Q: What is the target here, and where does the binder sit on it?
The target sequence: MNKYKTLKQHIREELKNPEFKKEFDKEDFFVRVAVQIANERQKQHLTQKELAKKLHTTQQVISRIEQGNQNVTIGLIERIAEVFGKRPTLKFN
The starting nanobody: QVQLVESGGGSAQPGGSLRLSCAVSGSIFRIIELGWFRQAPGKQRELVARITRRGGTTNYADSVKGRFTISRDNGWNTVYLQSNSLKPEDSAVYYCNVYAYDRENLILRDYWGQGTQVTVSS

Predicted structure:
Amino acid sequence: MNKYKTLKQHIREELKNPEFKKEFDKEDFFVRVAVQIANERQKQHLTQKELAKKLHTTQQVISRIEQGNQNVTIGLIERIAEVFGKRPTLKFN
Amino acid sequence: QVQLVESGGGSAQPGGSLRLSCAVSGSIFRIIELGWFRQAPGKQRELVARITRRGGTTNYADSVKGRFTISRDNGWNTVYLQSNSLKPEDSAVYYCNVYAYDRENLILRDYWGQGTQVTVSS
């Protein structure tokens, strides 16, 4: 008998599986990084192509980063932040 | 804001089919899961079907396995429930549910539609 009243409740049960939790947390982190990069790029009125040019990469790479589909090194985050004129911070919650 | 709008409900004869749709719009960044719940009069709301973004895994309540199929479009803007071989006990209000990231605040939460009635004659 299915007792879950929401998808959130169902996900909470799946998170008790350590392997599921590991993949879920990894994807969550990638999503949160991706959205912040996309939002700052848009705030600075840069296209993905223009950002790619400043980073000496392709628009396809930027697109994958902003969709949360690519692992981004700390070094690349620092270079992206330099293009934005910003200082990234890391916060554990 | 996020909106979920169900459609495709209505009346059916036993053995018939209905295709439910749920259009998702608004400030959604990333959907984690989509699902269909239903609630019949005097009963608790129950999960009918769900589909996970990661891996595309589907899961169904035992009462609908082999008869119902959940799917979604490529853009994750619409979720469907193909409901075949309908029975009188499938009569209920069907609700679309999405568990997703809000684009502005990155808050994970459930979003609900207002429901669509499915009535299968006895």

A: The target is an HTH cro/C1-type domain-containing protein from an unclassified Elusimicrobiota bacterium; domains of this family commonly bind DNA. The binder is a nanobody, numbered here straight along its chain rather than by an antibody scheme. Its site is mostly helical, with loop residues at each end. Oily residues such as Leu7, Ile11, Phe24, Val31 and Val35 lie among acidic ones: Glu14, Glu23, Glu27 and Asp28. Every structure and every binding effect discussed here is computed, not measured, so whether any of these designs really binds is unknown.

Q: The starting nanobody is the first parent sequence. Round one pairs Y99D with R103A. Is binding gained or reduced?

A: In the parent sequence, binder Tyr99 packs against target Leu7, Lys8 and Ile11, while binder Arg103 only grazes Val35, Asn39 and Gln42. Predicted binding is reduced, by a large margin, so the parent sequence stays. The variant has no reliable modelled placement, so its new contacts are unknown. A likely factor is that Asp99 puts a charge where an aromatic ring met oily Leu7 and Ile11, though the mutations aren't separated.

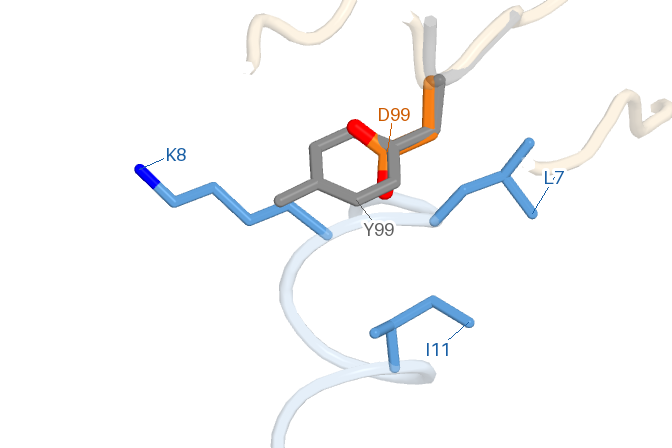
Y99D, with the old side chain in gray, the new one in orange and target Leu7, Lys8 and Ile11 in blue, laid onto the earlier design's pose. Throughout, dashed lines are the polar contacts of just the one model drawn; a bond that most other predictions lack is treated as absent in the text.

Q: Next come Y99F and Y101W together. Is that pair something I'd regret ordering, binding-wise?

A: Tyr99 has the contacts just described. Binder Tyr101 hydrogen-bonds to target Asp28 and packs on Asp28 and Val31. Probably yes: predicted binding gets worse, and the pair is dropped. Again the model gives no dependable pose. Phe99 keeps the aromatic ring, so the extra bulk of Trp101 may be the larger problem, but this round can't separate them.

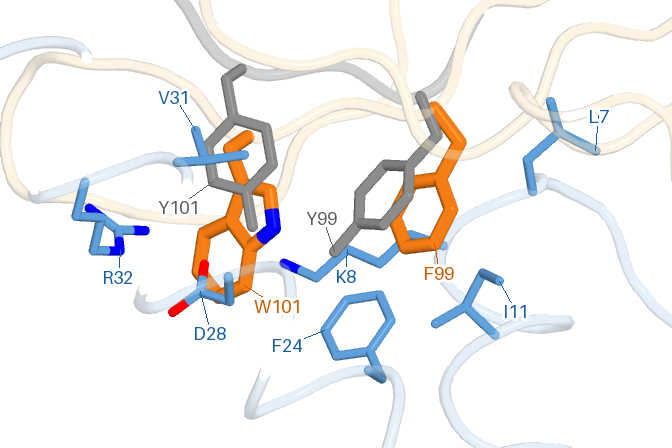
Y99F and Y101W laid onto the earlier design's pose, with target Leu7, Lys8, Ile11, Phe24, Asp28, Val31 and Arg32.

Q: Tag the variant carrying G35E and Y101E: better, worse or tie?

A: Binder Gly35 lies at the edge of contact with target Leu7, and Tyr101 still has its hydrogen bond to Asp28. The predicted tag is worse, by a lot; the parent sequence is unchanged. No trustworthy new contacts emerge. Glu101 would bring a negative charge towards negative Asp28, a plausible source of repulsion, though Glu35 may also contribute.

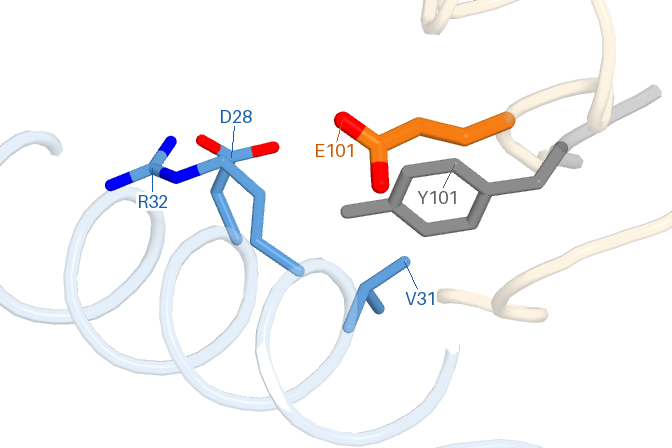
Y101E, shown with target Asp28, Val31 and Arg32.

Q: Now a single mutation, Y99G. How does it alter the way the binder recognises the target?

A: It removes the whole side chain that packs on target Leu7, Lys8 and Ile11. Recognition is predicted to worsen, so Tyr99 stays. The modelled pose is uncertain, but the change stands alone, so the predicted loss belongs to it. Glycine has no side chain to fill that space, which probably explains the result.

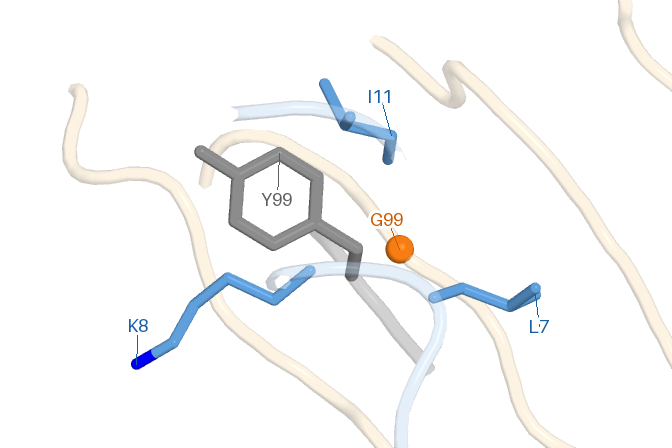
Y99G, shown with target Leu7, Lys8 and Ile11.

Q: Would you kindly tell me whether R50Y with D110W is a gain or a loss for binding, in your view?

A: Binder Arg50 forms a salt bridge with target Glu14, hydrogen-bonds to His10, and packs on Leu7 and His10. Binder Asp110 packs on Thr6 and Lys8, and its side chain hydrogen-bonds to the backbone of Leu7 and Lys8. The pair is seemingly a loss, and a large one by prediction; neither mutation is kept. The new arrangement can't be read with confidence. Both replacements discard a charge, and Tyr50 can't restore the salt bridge to Glu14, but the blame can't be divided.

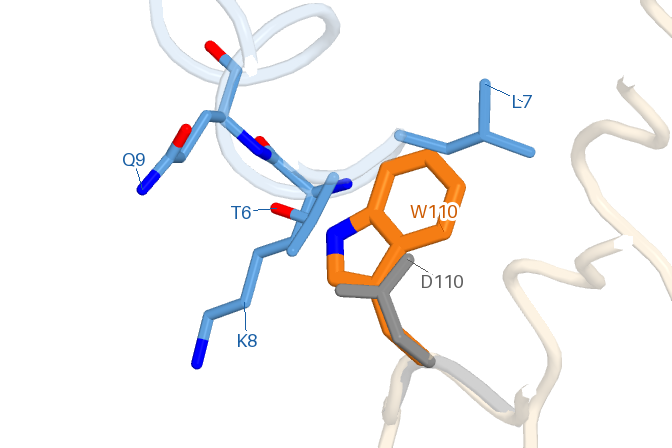
D110W laid onto the earlier design's pose, with target Thr6, Leu7, Lys8 and Gln9.

Q: How does the variant with N97L and Y101F stack up against the parent sequence?

A: Binder Asn97 packs on target Leu7 and hydrogen-bonds to its backbone through the side chain; Tyr101 makes its contacts with Asp28 and Val31. The variant is predicted to fall behind, and the parent sequence carries on. Its pose is unresolved. Leu97 can't replace the side-chain hydrogen bond of Asn97, which may matter, but the effect of Phe101 is mixed in.

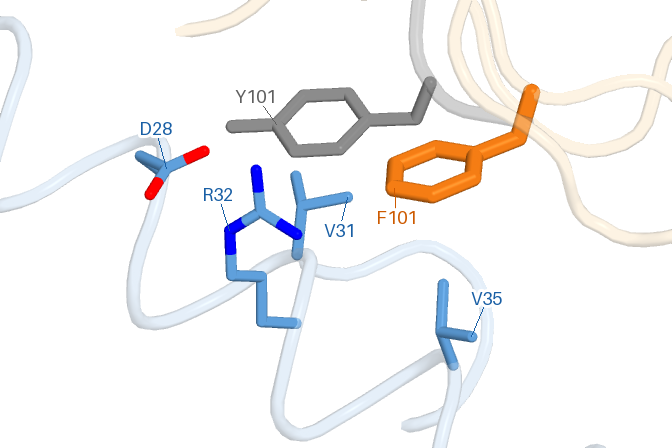
Y101F, shown with target Asp28, Val31, Arg32 and Val35.

Q: This round has three mutations: R30G, Y99L and Y101I. Is binding gained or reduced?

A: Binder Arg30 forms a salt bridge with target Glu27, packs on Val31 and hydrogen-bonds to the backbone of Gln67. Tyr99 and Tyr101 are as before. The prediction is neither: binding is about the same, and the parent sequence is retained. Here the contacts are readable. Gly30 only brushes Val31 and Val35, Leu99 keeps all three of Tyr99's packing partners, and Ile101 packs on Val31 and Arg32 without the bond to Asp28. Leu99's oily bulk may help offset the losses, as may a new hydrogen bond from binder Arg103 to Gln42.

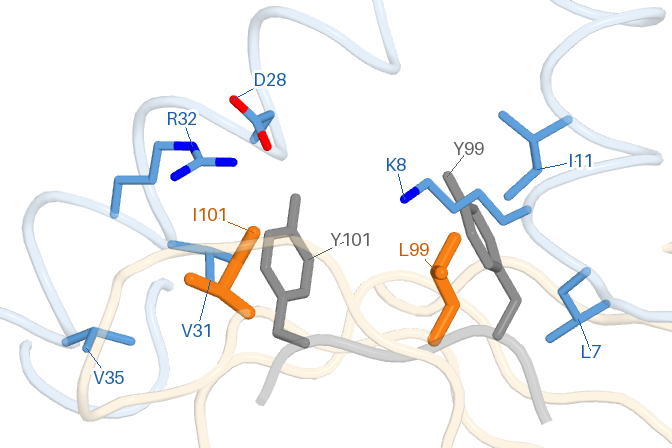
Y99L and Y101I, shown with target Leu7, Lys8, Ile11, Asp28, Val31, Arg32 and Val35.

Q: Would I regret ordering E33W, L34F and L106F together?

A: Binder Glu33 packs on target Ile11 but sits near Glu14, which has the same charge. Leu34 scarcely meets Leu7. Leu106 packs on Arg32 and Val35, and its backbone hydrogen-bonds to Arg32. Probably yes: binding is predicted to get worse, and the trio is rejected. No settled pose shows what replaces those contacts. Three larger aromatic side chains may crowd the interface, but nothing here singles one out.

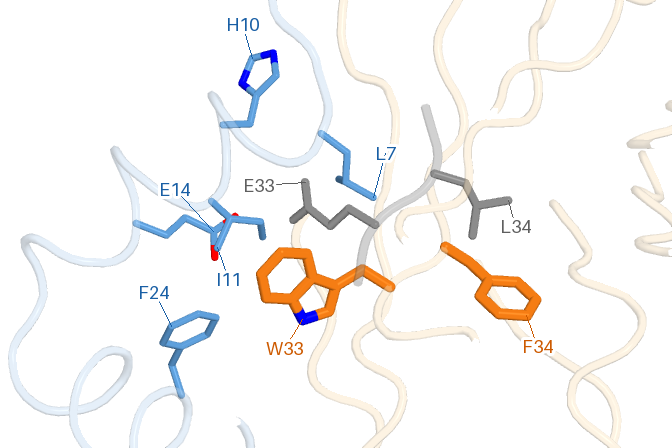
E33W and L34F, shown with target Leu7, His10, Ile11, Glu14 and Phe24.

Q: Tag R50K, on its own: better, worse or tie?

A: Arg50 still has its salt bridge to target Glu14 and its hydrogen bond to His10. The predicted tag is worse, and Arg50 remains. The model can't place the variant confidently. Lys50 keeps the positive charge, so charge alone seems insufficient; arginine's larger charged group can support more hydrogen bonding, which may be what counts.

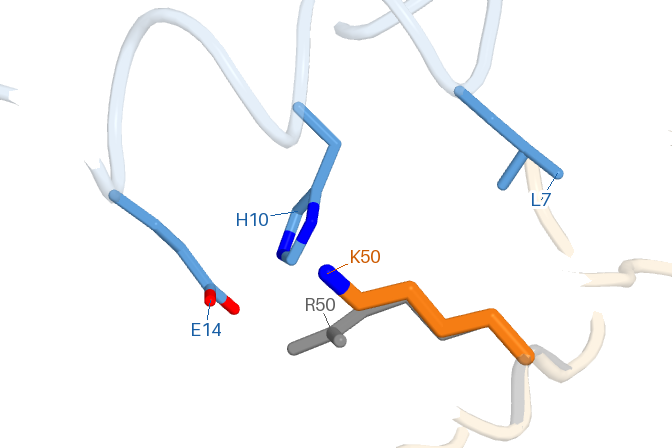
R50K laid onto the earlier design's pose, with target Leu7, His10 and Glu14.

Q: How do R30W and E33V together alter the way the binder recognises the target?

A: They replace Arg30, with its salt bridge to target Glu27, and Glu33, with its uneasy position near Glu14. Recognition is predicted to improve greatly, and this variant becomes the parent sequence. The pose shifts. Trp30 packs on Val31, Val35 and Ala38, and its side chain hydrogen-bonds to the backbone of Glu66. Val33 packs on Leu7 and Ile11. The likely gain is oily contact in place of a badly placed negative charge, but the two mutations share the credit.

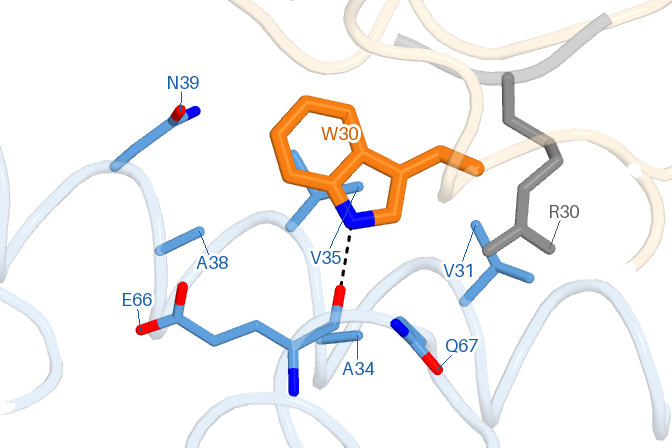
R30W, shown with target Val31, Ala34, Val35, Ala38, Asn39, Glu66 and Gln67.

Q: From that new parent sequence, are I32Y and N59I a gain or a loss for binding, in your view?

A: Binder Ile32 now packs on target Phe24, Asp28 and Val31, and binder Asn59 hydrogen-bonds to Glu14. Seemingly a loss, and a large one by prediction; both mutations are discarded. Tyr32 actually adds a contact with Glu27 and a hydrogen bond to Asp28, whereas Ile59 only skims Glu14. Trp30 also loses its contact with Ala38 and its bond to the backbone of Glu66. An oily Ile59 can't replace the polar bond to Glu14, which may be part of the cost, though the pair stays unseparated.

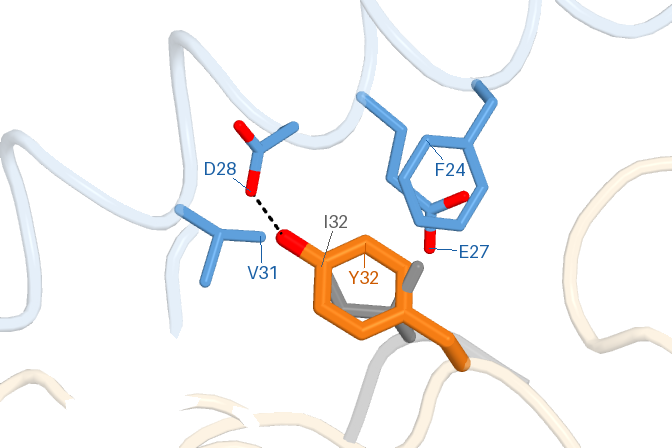
I32Y, shown with target Phe24, Glu27, Asp28 and Val31.

Q: How does T52V, R54G and T57S stack up against the parent sequence?

A: Binder Thr52 packs on target Glu23 and hydrogen-bonds to it, as does Thr57 by a hydrogen bond. Arg54 packs on Glu27 and Phe30 and hydrogen-bonds to the backbone of Gly68. The trio is predicted to come out ahead, a plain improvement, and becomes the parent sequence. Val52 packs on Phe20 as well as Glu23, Gly54 hardly meets Glu27, and Ser57 bonds to Glu23 through both backbone and side chain. Val52's oily match with Phe20 may help, but the three aren't tested apart.

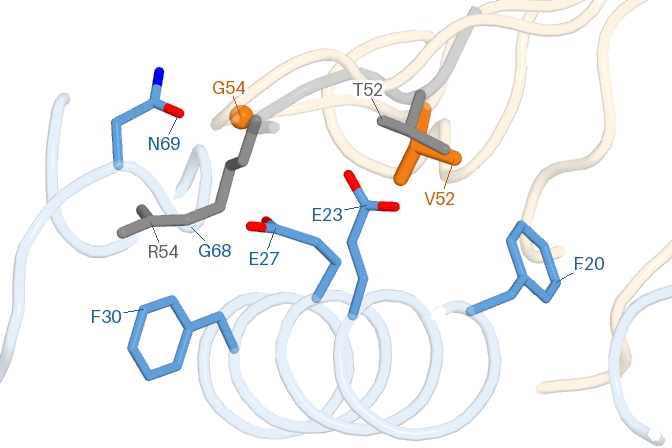
T52V and R54G, shown with target Phe20, Glu23, Glu27, Phe30, Gly68 and Asn69.

Q: Is binding gained or reduced with G35D and G55S?

A: Gly35 is still at the margin near target Leu7, and binder Gly55 has no steady contact with the target. Binding is predicted to be reduced, by a large amount, so both glycines stay. The placement is too uncertain to interpret. Asp35 would add a charge near oily Leu7, a possible cause, but the old contacts are too sparse to explain the size of the drop.

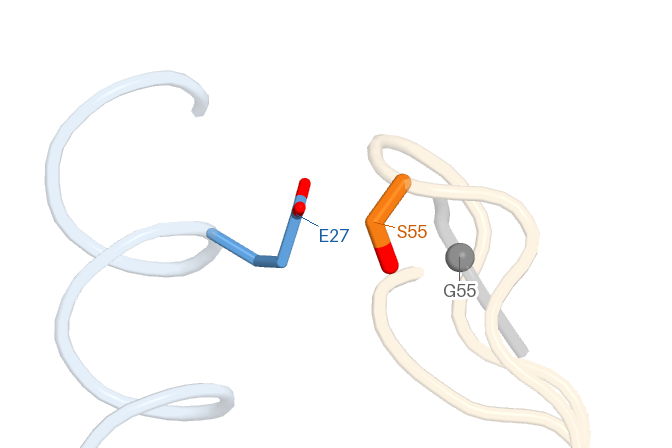
G55S, shown with target Glu27.

Q: Is N105D, by itself, something I'd regret ordering?

A: Binder Asn105 has no steady contact with the target. No: it is predicted to improve binding, and the variant becomes the parent sequence. Asp105 also makes no steady contact, and the only listed change is that Ile32 no longer packs on Asp28. The contacts don't explain this gain, though the mutation stands alone and earns the predicted credit.

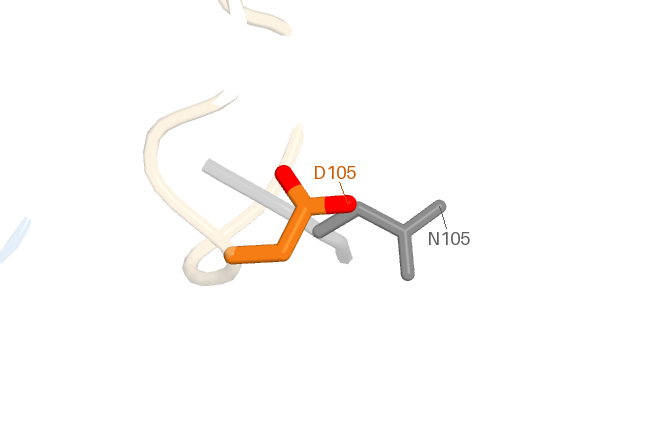
N105D, with no target residue close enough to be drawn.

Q: Tag S57E with E104A: better, worse or tie?

A: Ser57 hydrogen-bonds to target Glu23 through backbone and side chain. Binder Glu104 packs on Asn39 and forms a salt bridge with Lys43. The predicted tag is tie, or close to it, so the parent sequence stays. Glu57 packs on Phe20 and loses the bonds to Glu23; Ala104 keeps Asn39 but, having no charge, loses the salt bridge. Asn97 gains a hydrogen bond to the backbone of Leu7, which may offset some of this.

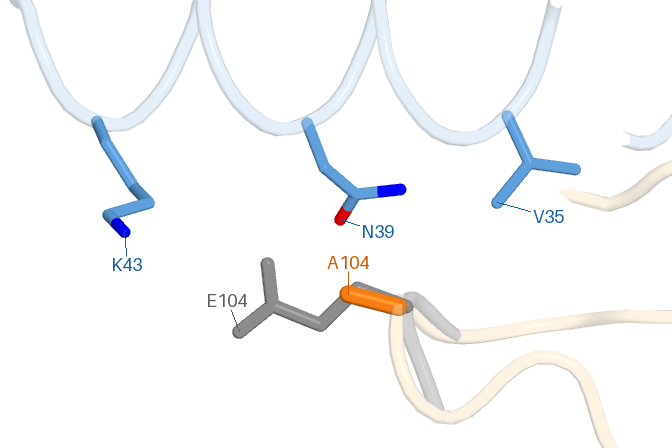
E104A, shown with target Val35, Asn39 and Lys43.

Q: How do L34E and V52H alter the way the binder recognises the target?

A: Leu34 barely reaches target Leu7, while Val52 packs on Phe20 and Glu23. Recognition is predicted to worsen greatly, and the parent sequence holds. Glu34 still makes only marginal contact with Leu7, and His52 packs on Phe20 and Phe24. Since His52 keeps aromatic neighbours, the charge introduced by Glu34 near oily Leu7 is a reasonable suspect, not a proven one.

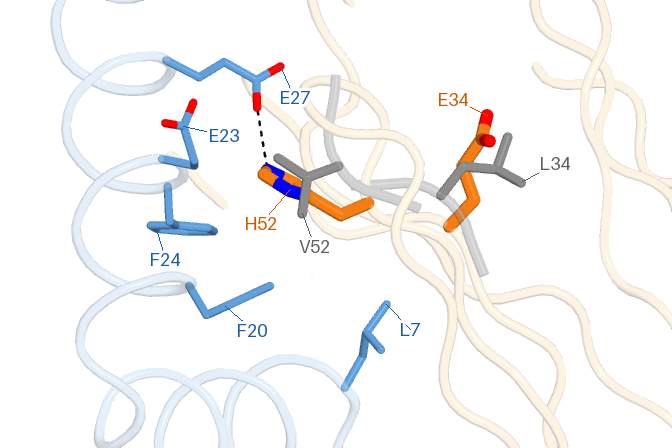
V52H and L34E, shown with target Leu7, Phe20, Glu23, Phe24 and Glu27.

Q: Are G35F, R50M and R53N together a gain or a loss, in your view?

A: Gly35 is near target Leu7. Arg50 has a salt bridge to Glu14 and packs on Phe20. Binder Arg53 has a salt bridge to Glu27, packs on Glu27 and Val31, and hydrogen-bonds to Asn69 and to the backbone of Gln67 and Gly68. Seemingly a loss, predicted to be large; none of the three is adopted. The pose shifts: Phe35 packs on Leu7 and Ile11, Met50 on Glu14 and Phe20, and Asn53 just touches Glu27. Losing two positive charges that pair with acidic residues is a likely reason, though Phe35 may add to it.

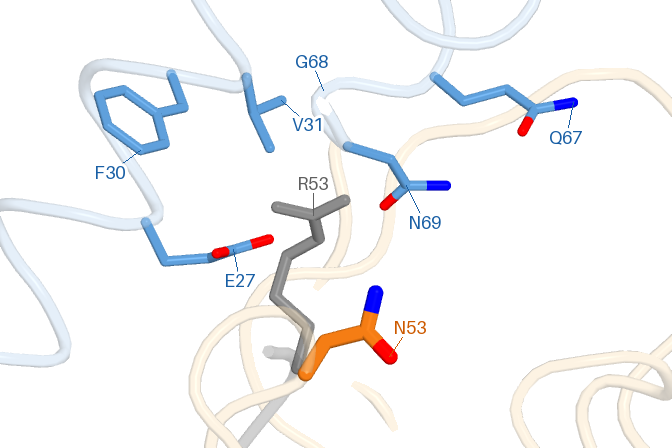
R53N, shown with target Glu27, Phe30, Val31, Gln67, Gly68 and Asn69.

Q: How does V33S, S57E and Y99R stack up against the parent sequence?

A: Val33 packs on target Leu7, Ile11 and Phe24; Tyr99 packs on those three and Lys8; Ser57 bonds to Glu23. The variant is predicted to fall far behind, and the parent sequence stands. No clear pose is available. Ser33 is less oily and Arg99 brings a positive charge near Lys8, so both may fit poorly, but the trio can't be split.

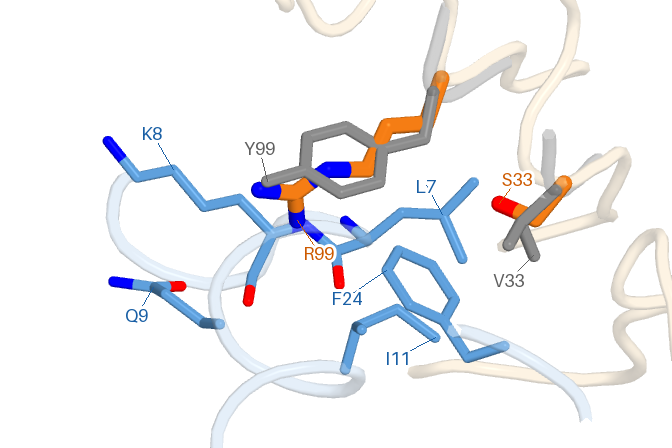
Y99R and V33S laid onto the earlier design's pose, with target Leu7, Lys8, Gln9, Ile11 and Phe24.

Q: Which sequence is the overall best, then?

A: It is the parent sequence created by N105D, which combines R30W, E33V, T52V, R54G, T57S and N105D. It is predicted to bind far better than the starting nanobody.
The final sequence: QVQLVESGGGSAQPGGSLRLSCAVSGSIFWIIVLGWFRQAPGKQRELVARIVRGGGSTNYADSVKGRFTISRDNGWNTVYLQSNSLKPEDSAVYYCNVYAYDREDLILRDYWGQGTQVTVSS

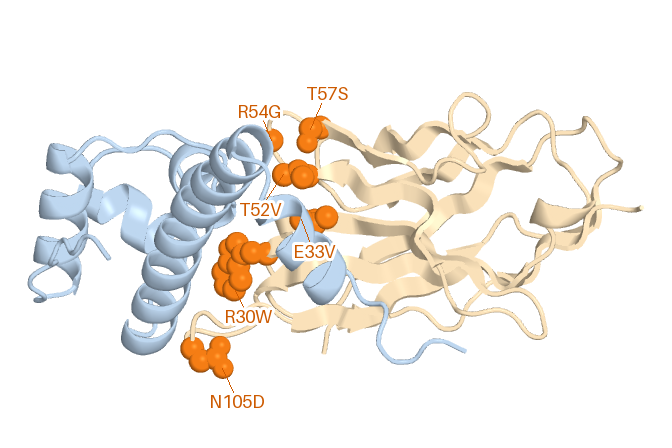
The whole final complex, with the target in pale blue, the binder in pale orange and the side chains that differ from the start as orange spheres.

Q: What does this target want from a binder?

A: The predictions favor oily side chains over the target's oily patches, and positive ones beside its acids. At binder position 99, keep Tyr against Leu7, Lys8, Ile11 and Phe24. Gly is predicted to be worse on its own, Asp and Arg appear only in losing combinations, and Leu holds level within a trio. Trp30 and Val33 work as a pair, covering Val31, Val35 and Ala38 on one side and Leu7, Ile11 and Phe24 on the other.

Position 50 favors Arg facing Glu14; even Lys is predicted to be worse. Arg53 pairs with Glu27 and is probably worth keeping, though Asn53 is tested only alongside other mutations. Val52 suits Phe20, with the same caution. Asp110 and Asn97 offer polar contacts to the target's backbone near Leu7, and their replacements appear only in losing pairs.

Avoid filling position 35: Glu, Asp and Phe all occur in variants predicted to be far worse, though never alone. Be wary of acid at 101 near Asp28; Tyr is the safe choice, while Ile is tolerated in one trio. The Glu104 salt bridge to Lys43 looks less critical, since a pair without it ties. Asp105 is favored on its own evidence, for reasons the contacts don't show.